Mutating a helical minibinder against RuvA

The binder covers a broad surface on RuvA, a subunit of the Holliday junction branch migration complex from Oenococcus oeni. Part of this surface is a helical patch of alanines and larger aliphatic side chains, bordered by charged and polar groups. The rest is a mix of loops and helices from earlier in the chain.

Target sequence: MYDFLTGIIKTIAAGYVGIDVNGIGFRVFTPNPYEYNQNDQTTIFTEQIVRDNQISLYGFKTVKERNLFQKLLNVSGIGPKSALAIIAGGDRDGLIAAVENGKPKYLTKFPGIGNKTAQQIVLDLKGKLGDFSKNIAPMKNLLENSAELDDALAALVALGFSSKEVNKINPKLASLGELTTDAYIQKGLKLLTK

Starting binder, a 79-residue minibinder: SPEEEAADRRELRTLAAWVRLTAKNIAKYERWIYAIKKAGEAGTPVGMVLLAEYRHLIRILKRFKAKLQRQMAEIRARL

Predicted structure:
């Protein structure tokens, strides 16, 4: 069982990346393969799943994401593809908050997660996500961002700026008051392309 | 004034660069949507999430591109 793979991304495909580790290509199923860049060196933290005579590698950018995947897999009604989709949905802080505050309705927005499974996730994981919730700073601005600002931040990432760069300008954009999505994007581009 | 015209021409170049950047990334997400569909992954849980996200981003970026193009047209009209 591999704990991690460090290598060069050679393939970016629907559902997986191919990582070349010293001439050995591993197919690694990931939440969003398009977040990786072709020919970049990276480390992927892996989980091996054996299912129906198949061995599959699932991979994550961080140990925390892999640990969340492992915890989700322990919930009855959650298979690897559903767990991967929950992580691909991108709002890990919202997921953790929903579990810890007993709000299963939030979880039903993910494909394959009905009311029964959402309640099971909360039942099985409540109180077990402490390491993840400890790292959720009081995200007053992030939790209180308007839909327009959230859409603009997502659009700036979509335009090729790193999440790190975009997160750094979030407080500046929020301080401009209530703007349209397009106005926030334009202000953000001015800040990021100086 | 010459100073105002010079500023407008700089703004046009900036807006044009942003239109190109926006168009490039719209095309990228459209290719990724096509790749997911072609691979037969559109109905999988991950595929459904990614398609929804990419379609939402494309809607935002197309509207933003149109705004930039309107701003460019306004500047061109006064030059």
């Amino acid at each position: 069982m591999y704990d991690f793979l460090t290598g060069i991304i050679k393939t970016i495909a629907a559902g997986y990346v191919g990582i070349d580790v010293n001439g050995i290509g591993f197919r690694v199923f990931t939440p969003n393969p398009y977040e990786y860049n072709q020919n970049d060196q990276t480390t992927i933290f892996t989980e091996q799943i054996v299912r129906d005579n198949q061995i599959s590698l699932y991979g994550f950018k961080t140990v925390k994401e892999r640990n969340l995947f492992q915890k989700l897999l322990n919930v009855s009604g959650i298979g690897p593809k559903s767990a991967l989709a929950i992580i691909a949905g991108g709002d890990r802080d919202g997921l953790i908050a929903a579990v810890e505050n007993g709000k299963p309705k939030y979880l039903t927005k993910f494909p394959g997660i009905g009311n029964k499974t959402a309640q099971q996730i909360v039942l099985d994981l409540k109180g077990k996500l402490g390491d993840f919730s400890k790292n959720i700073a009081p995200m007053k601005n992030l939790l209180e961002n308007s839909a327009e600002l959230d859409d603009a931040l997502a659009a700036l990432v979509a335009l090729g700026f790193s999440s790190k760069e975009v997160n750094k300008i979030n407080p500046k954009l929020a301080s401009l008051g209530e703007l349209t999505t397009d106005a926030y994007i334009q202000k953000g581009l001015k800040l990021l392309t100086k | 004034s010459p100073e105002e015209e010079a500023a407008d021409r700089r703004e046009l170049r900036t807006l044009a660069a942003w239109v190109r950047l926006t168009a490039k990334n719209i095309a990228k997400y459209e290719r990724w949507i096509y790749a997911i569909k072609k691979a037969g992954e559109a109905g999988t849980p991950v595929g459904m999430v990614l398609l929804a996200e990419y379609r939402h981003l494309i809607r935002i970026l197309k509207r933003f591109k149109a705004k930039l193009q309107r701003q460019m047209a306004e500047i061109r009209a006064r030059l």

The binder's two helices lie against target Asp151 to Leu159 and Asp182 to Lys190. Toward their connecting loop, they meet target Ala14, Asn32, Tyr34, Lys81 to Ala88, and Pro111. All structures and binding effects here are predictions from a model, not experimental findings.

Each design adds mutations to the best binder so far, called the working design, and is compared with it. Mutated residues always belong to the binder.

1. Pro45Ala with Leu57Glu is predicted to bind far more weakly, and no reliable complex emerges. Pro45 rests against target Lys81, and Leu57 covers target Ala154 and Ala158. Those methyl groups offer a carboxylate nothing in return for lost water, so Glu57 is a plausible cause, though the mutations are not separated.

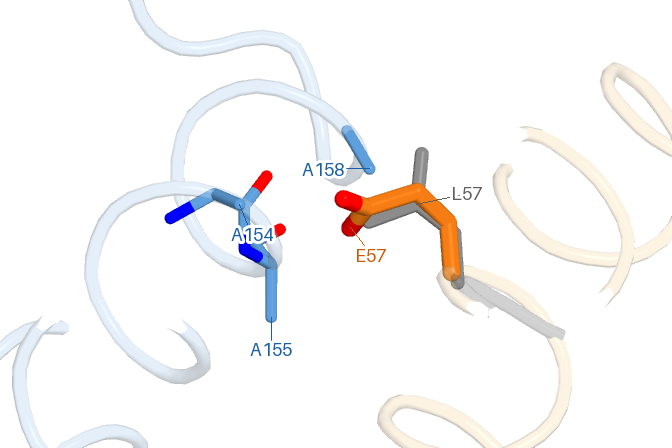
Leu57Glu, laid onto the earlier pose, by target Ala154, Ala155 and Ala158, with the old side chain gray, the new one orange and target residues blue. Throughout, dashed lines are the polar contacts of just the one model drawn; a bond that most other predictions lack is treated as absent in the text.

2. Ala35Tyr with Leu68Phe is expected to reduce affinity sharply, leaving the binder's position uncertain. Ala35 only grazes target Ala14 and Tyr34, and Leu68 only grazes target Gln186. A light contact need not mean spare room, and either ring may crowd its surroundings.

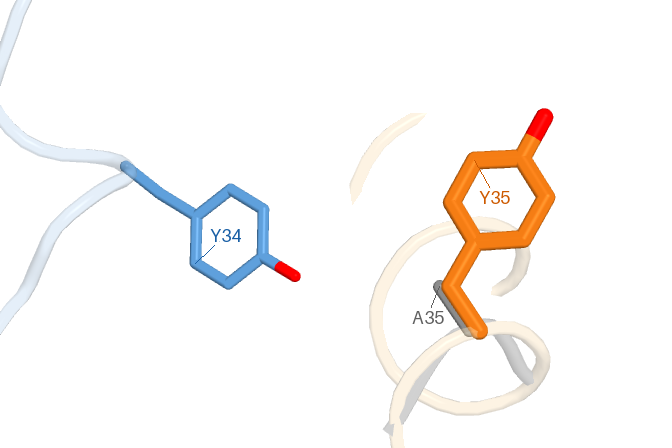
Ala35Tyr beside target Tyr34.

3. With Ile60Phe and Arg63Asn, the modelled interaction gets much weaker. Position 60 shifts from target Asp151 to Ala155, Thr181 and Ile185, while Asn63 loses arginine's salt bridge to target Asp182. Binder Lys67 takes over that bridge, and binder Leu21 and Tyr29 gain contacts, but binder His56 loses its hydrogen bond to target Asp151 and Leu57 leaves target Ala154. The larger ring may be displacing the helix.

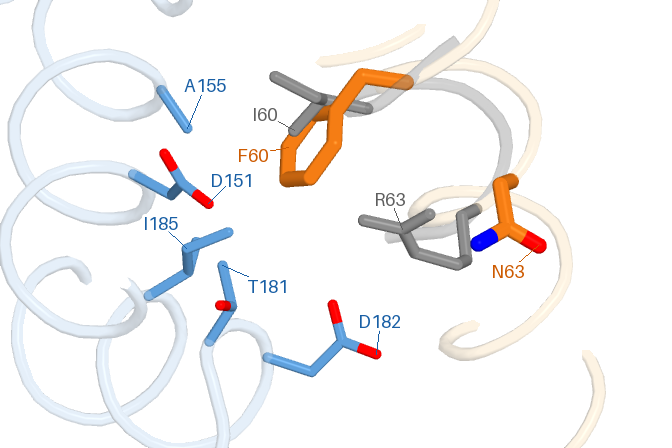
Ile60Phe and Arg63Asn with target Asp151, Ala155, Thr181, Asp182 and Ile185.

4. Asn25Asp with Ala39Pro is predicted to bind more weakly. Asp25 keeps asparagine's packing on target Leu159 and adds a hydrogen bond to its backbone, while Pro39 loses a faint contact with target Ala14. The contacts hardly explain the decline, but proline may disturb the first helix, or the new charge may suit a leucine neighbour poorly.

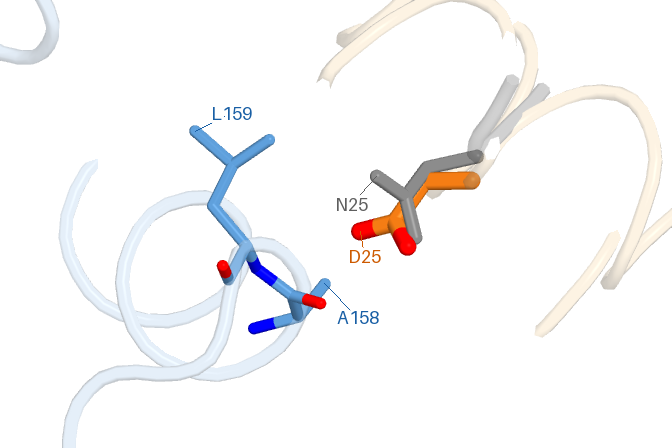
Asn25Asp near target Ala158 and Leu159.

5. Glu11Asp with Ile60Ala is predicted to be severely damaging, with no dependable binding arrangement. Glu11 has no lasting target contact, whereas Ile60 lies against target Asp151. Alanine probably leaves a gap there, which, together with design 3, suggests that position 60 needs a medium-sized side chain.

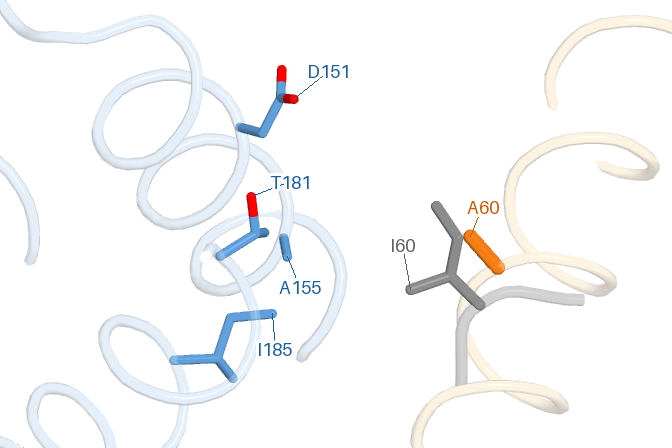
Ile60Ala with target Asp151, Ala155, Thr181 and Ile185.

6. Ile36Gln and Leu61Arg make the modelled interaction far weaker, and the binder cannot be placed with confidence. Ile36 sits against target Tyr34, and Leu61 against target Leu159. Both hydrophobic contacts receive polar replacements, and arginine's charge seems especially ill suited to a leucine surface.

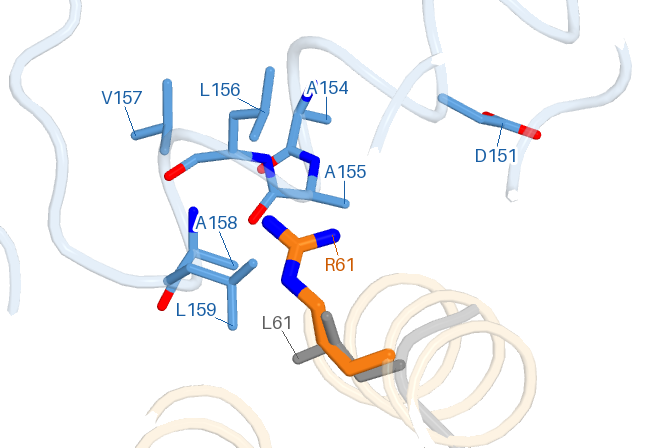
Leu61Arg, laid onto the earlier pose, by target Asp151 and Ala154 through Leu159.

7. Tyr54Phe with Leu68Val is predicted to be tolerated, with little change. Phe54 loses the hydrogen bond to target Asn32 but still lies against target Tyr34, so the hydroxyl appears dispensable. Val68, like leucine, just brushes target Gln186. The starting binder remains the working design.

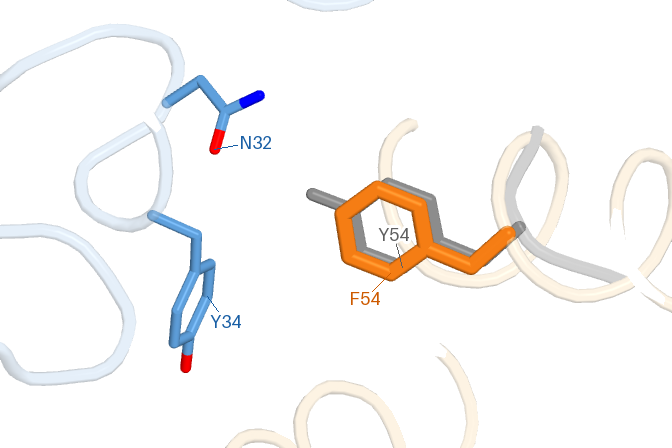
Tyr54Phe with target Asn32 and Tyr34.

8. Thr22Met with Phe64Ile is expected to leave affinity about the same. Met22 keeps threonine's contact with target Leu159. Ile64 retains target Asp182 and Ile185 but no longer reaches Gln186 or Leu189. Binder Leu68 replaces Trp18 against target Gln186, and binder His56 settles onto target Asp151, perhaps compensating for the smaller side chain.

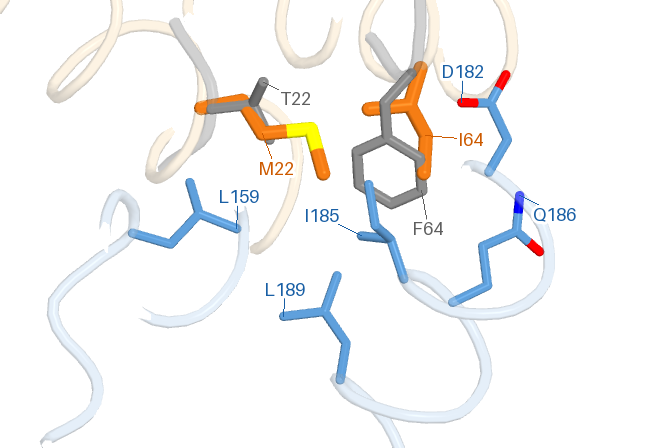
Phe64Ile and Thr22Met with target Leu159, Asp182, Ile185, Gln186 and Leu189.

9. Pro45Lys with Gln71His is predicted to bind about as tightly as the working design. Lys45 stays against target Lys81, reaches Pro111 and hydrogen-bonds to Ser82, while His71 gives up glutamine's hydrogen bond to target Gln186. The gain and loss may cancel, or both may be minor.

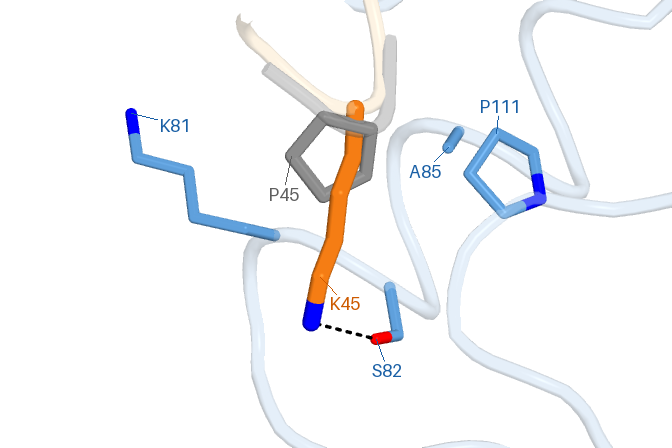
Pro45Lys with target Lys81, Ser82, Ala85 and Pro111.

10. With Asn25Ser and Glu53Ser, the modelled interaction is essentially unchanged. Ser25 trades packing on target Leu159 for a hydrogen bond to the backbone of target Ala158. Ser53 loses a marginal contact with target Gly89, and binder His56 again nestles against target Asp151. A small, neutral polar group seems sufficient at position 25.

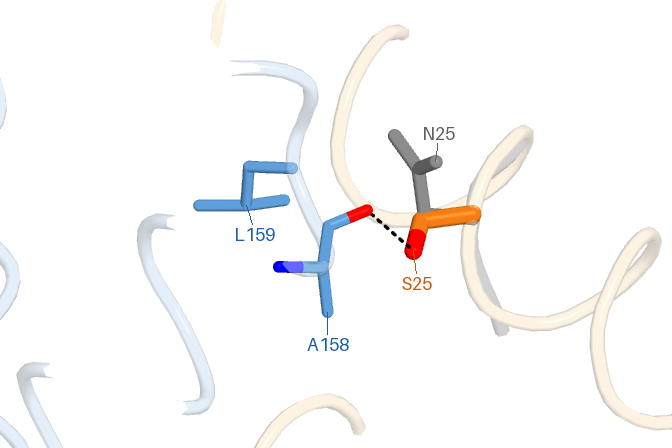
Asn25Ser near target Ala158 and Leu159.

11. Lys28Ala with Leu68Tyr is predicted to bind much more weakly, without a trustworthy complex. Lys28 and Leu68 only skim target Ala158 and Gln186, respectively, so lost contacts explain little. As in design 2, position 68 receives a ring, and the tolerance of valine points to bulk as a possible problem.

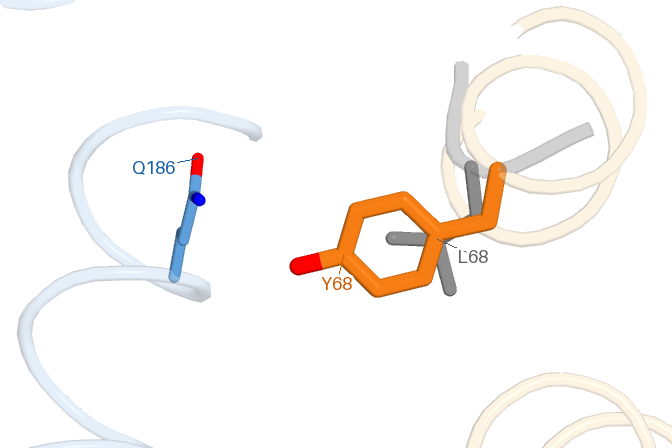
Leu68Tyr beside target Gln186.

12. Asn25Leu with Leu68Phe is expected to reduce affinity greatly, and the binding geometry is unresolved. Leucine might seem a natural successor to Asn25 against target Leu159, but its effect cannot be read separately. Aromatic residues at position 68, near target Gln186, have now accompanied large predicted losses with different partner mutations, which strengthens the suspicion.

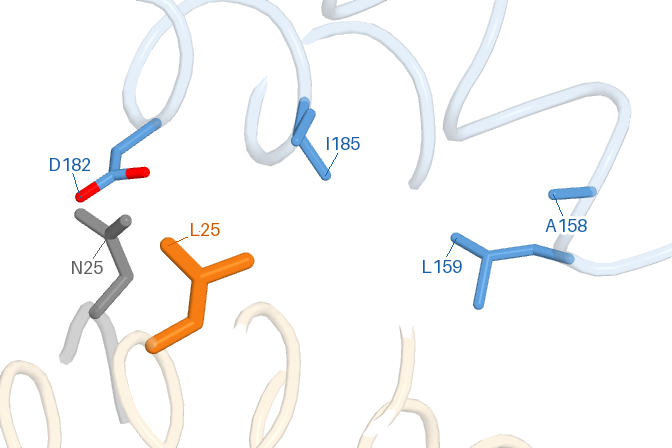
Asn25Leu with target Ala158, Leu159, Asp182 and Ile185.

13. Trp32Tyr with Val46Pro is predicted to bind more tightly. Tyr32 preserves tryptophan's contact with target Tyr34. Pro46 keeps valine's contacts with target Leu84 and Ala85 and adds Lys81. Proline suits the first turn of a helix, where its missing amide hydrogen costs little, and may stiffen this end of the second helix. Either mutation could supply the gain, and both enter the working design.

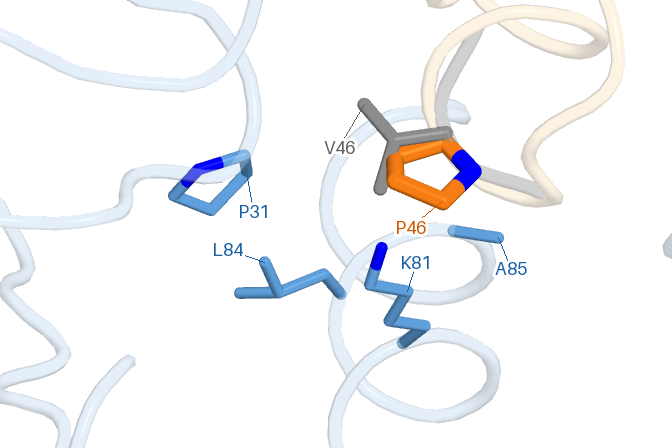
Val46Pro with target Pro31, Lys81, Leu84 and Ala85.

14. Leu50Glu with Phe64Lys is predicted to be highly damaging, and no convincing complex forms. Leu50 lies against target Asn32, and Phe64 spans target Asp182, Ile185, Gln186 and Leu189. Lysine could in principle pair with Asp182, but charging these packed positions probably costs more than it returns.

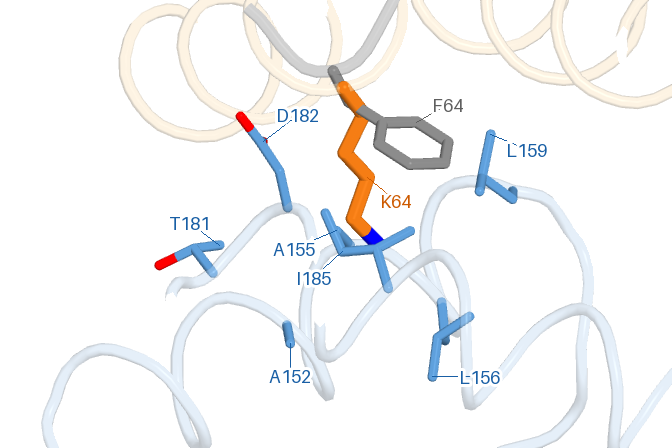
Phe64Lys, laid onto the earlier pose, by target Ala155, Leu159, Asp182 and Ile185.

15. The pair Leu50Val and Tyr54Leu makes the modelled interaction weaker. Val50 keeps target Asn32 and adds Tyr34, and binder Asn25 gains a hydrogen bond to the backbone of target Leu159. Leu54 still touches target Tyr34 but loses the hydrogen bond to Asn32. Since Phe54 tolerates that same loss, the missing ring or the shorter side chain at position 50 is the likelier cause.

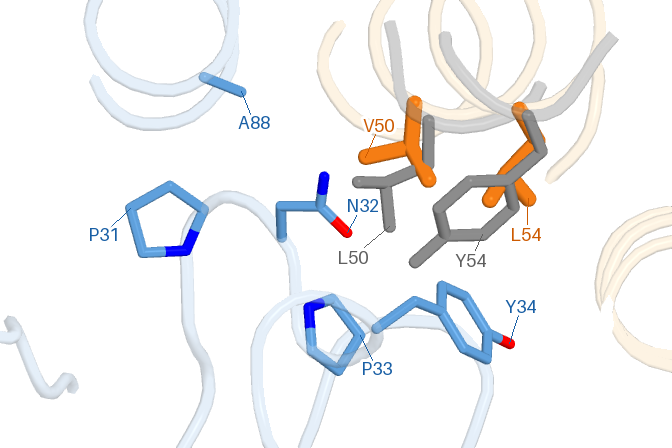
Leu50Val and Tyr54Leu with target Pro31 through Tyr34 and Ala88.

16. Thr44Glu with Gly47Met is expected to enhance affinity. Thr44 scarcely reaches target Lys81, whereas Glu44 lies against it and forms a salt bridge. Gly47 has no stable target contact, whereas Met47 extends onto target Ala14 and Gly15. Charge pairing and added nonpolar coverage could each help, and both mutations join the working design.

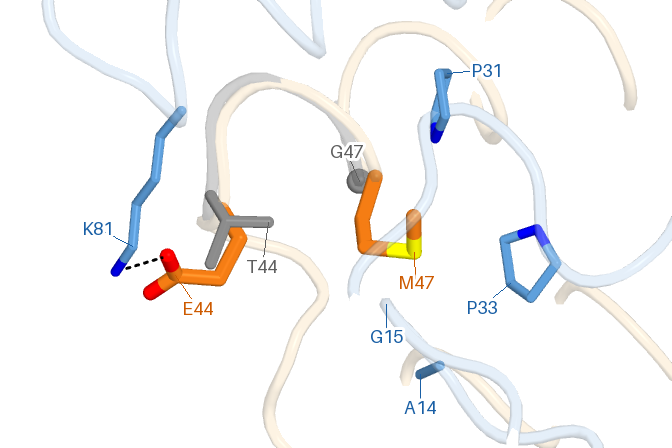
Gly47Met and Thr44Glu with target Ala14, Gly15, Pro31, Pro33 and Lys81.

17. Ala35Asp with Met48Ile is predicted to be tolerated, with no clear gain. Asp35 stays at the fringe of target Tyr34, and Ile48 keeps methionine's contact with target Pro111, whose ring appears to accept either hydrophobic partner. The working design is unchanged.

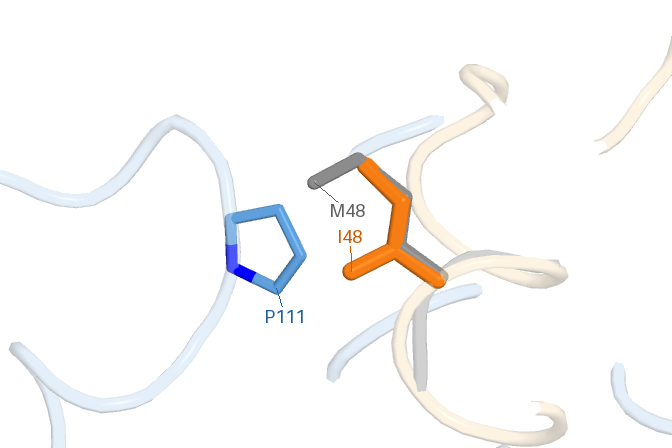
Met48Ile beside target Pro111.

18. With Leu21Val and Phe64Gly, the modelled interaction gets far weaker, and the binder's placement is in doubt. Valine shortens the side chain that meets target Leu159. Glycine removes the one covering target Ile185 and its neighbours, and also favors helices poorly. Unlike isoleucine in design 8, it leaves nothing to fill that space.

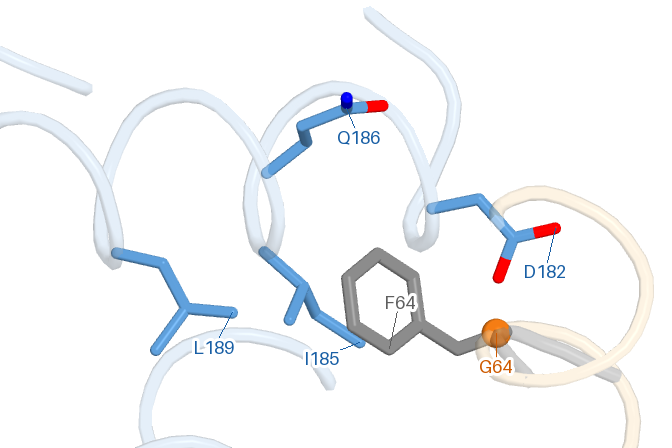
Phe64Gly, laid onto the earlier pose, by target Asp182, Ile185, Gln186 and Leu189.

The best binder overall is design 16, carrying Trp32Tyr, Thr44Glu, Val46Pro and Gly47Met. It is predicted to bind far more tightly than the starting binder, and its interface is modelled with confidence.

Final sequence: SPEEEAADRRELRTLAAWVRLTAKNIAKYERYIYAIKKAGEAGEPPMMVLLAEYRHLIRILKRFKAKLQRQMAEIRARL

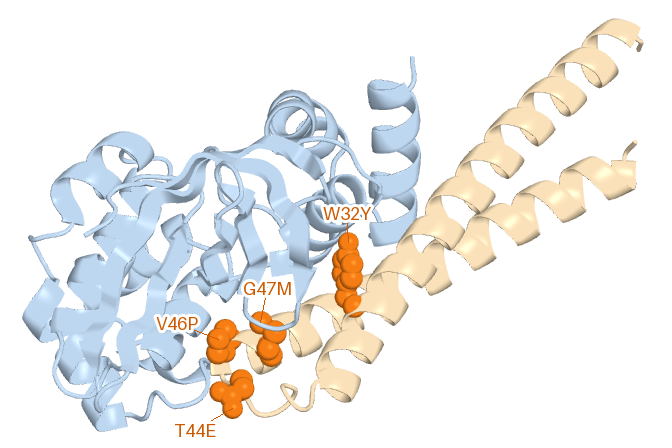
The whole final complex, with the target pale blue, the binder pale orange and side chains that differ from the start as orange spheres.

Because mutations come in pairs, preferences at single positions remain inferences. On the target's helical patch, the predictions favor keeping binder Leu57 over Ala154 and Ala158, Leu21 and Leu61 against Leu159, and Ile60 beside Asp151. Binder position 64 suits a substantial hydrophobe, phenylalanine or isoleucine, over target Ile185, and position 25 a neutral polar residue.

Around the binder's loop, the predictions favor aromatic residues at 32 and 54 and isoleucine at 36 against target Tyr34, leucine at 50 against target Asn32, and a hydrophobe at 48 against target Pro111. The predicted gains come with Tyr32 plus Pro46, the latter on target Lys81, Leu84 and Ala85, and with Glu44 plus Met47, which reach target Lys81 and the Ala14 loop.

The predictions argue against charges at packed binder positions 50, 57, 61 and 64, much smaller side chains at 60 or 64, and aromatic rings at 60 or 68. Preserving hydrophobic fit appears to matter more than keeping the hydrogen bonds from Tyr54 or Gln71.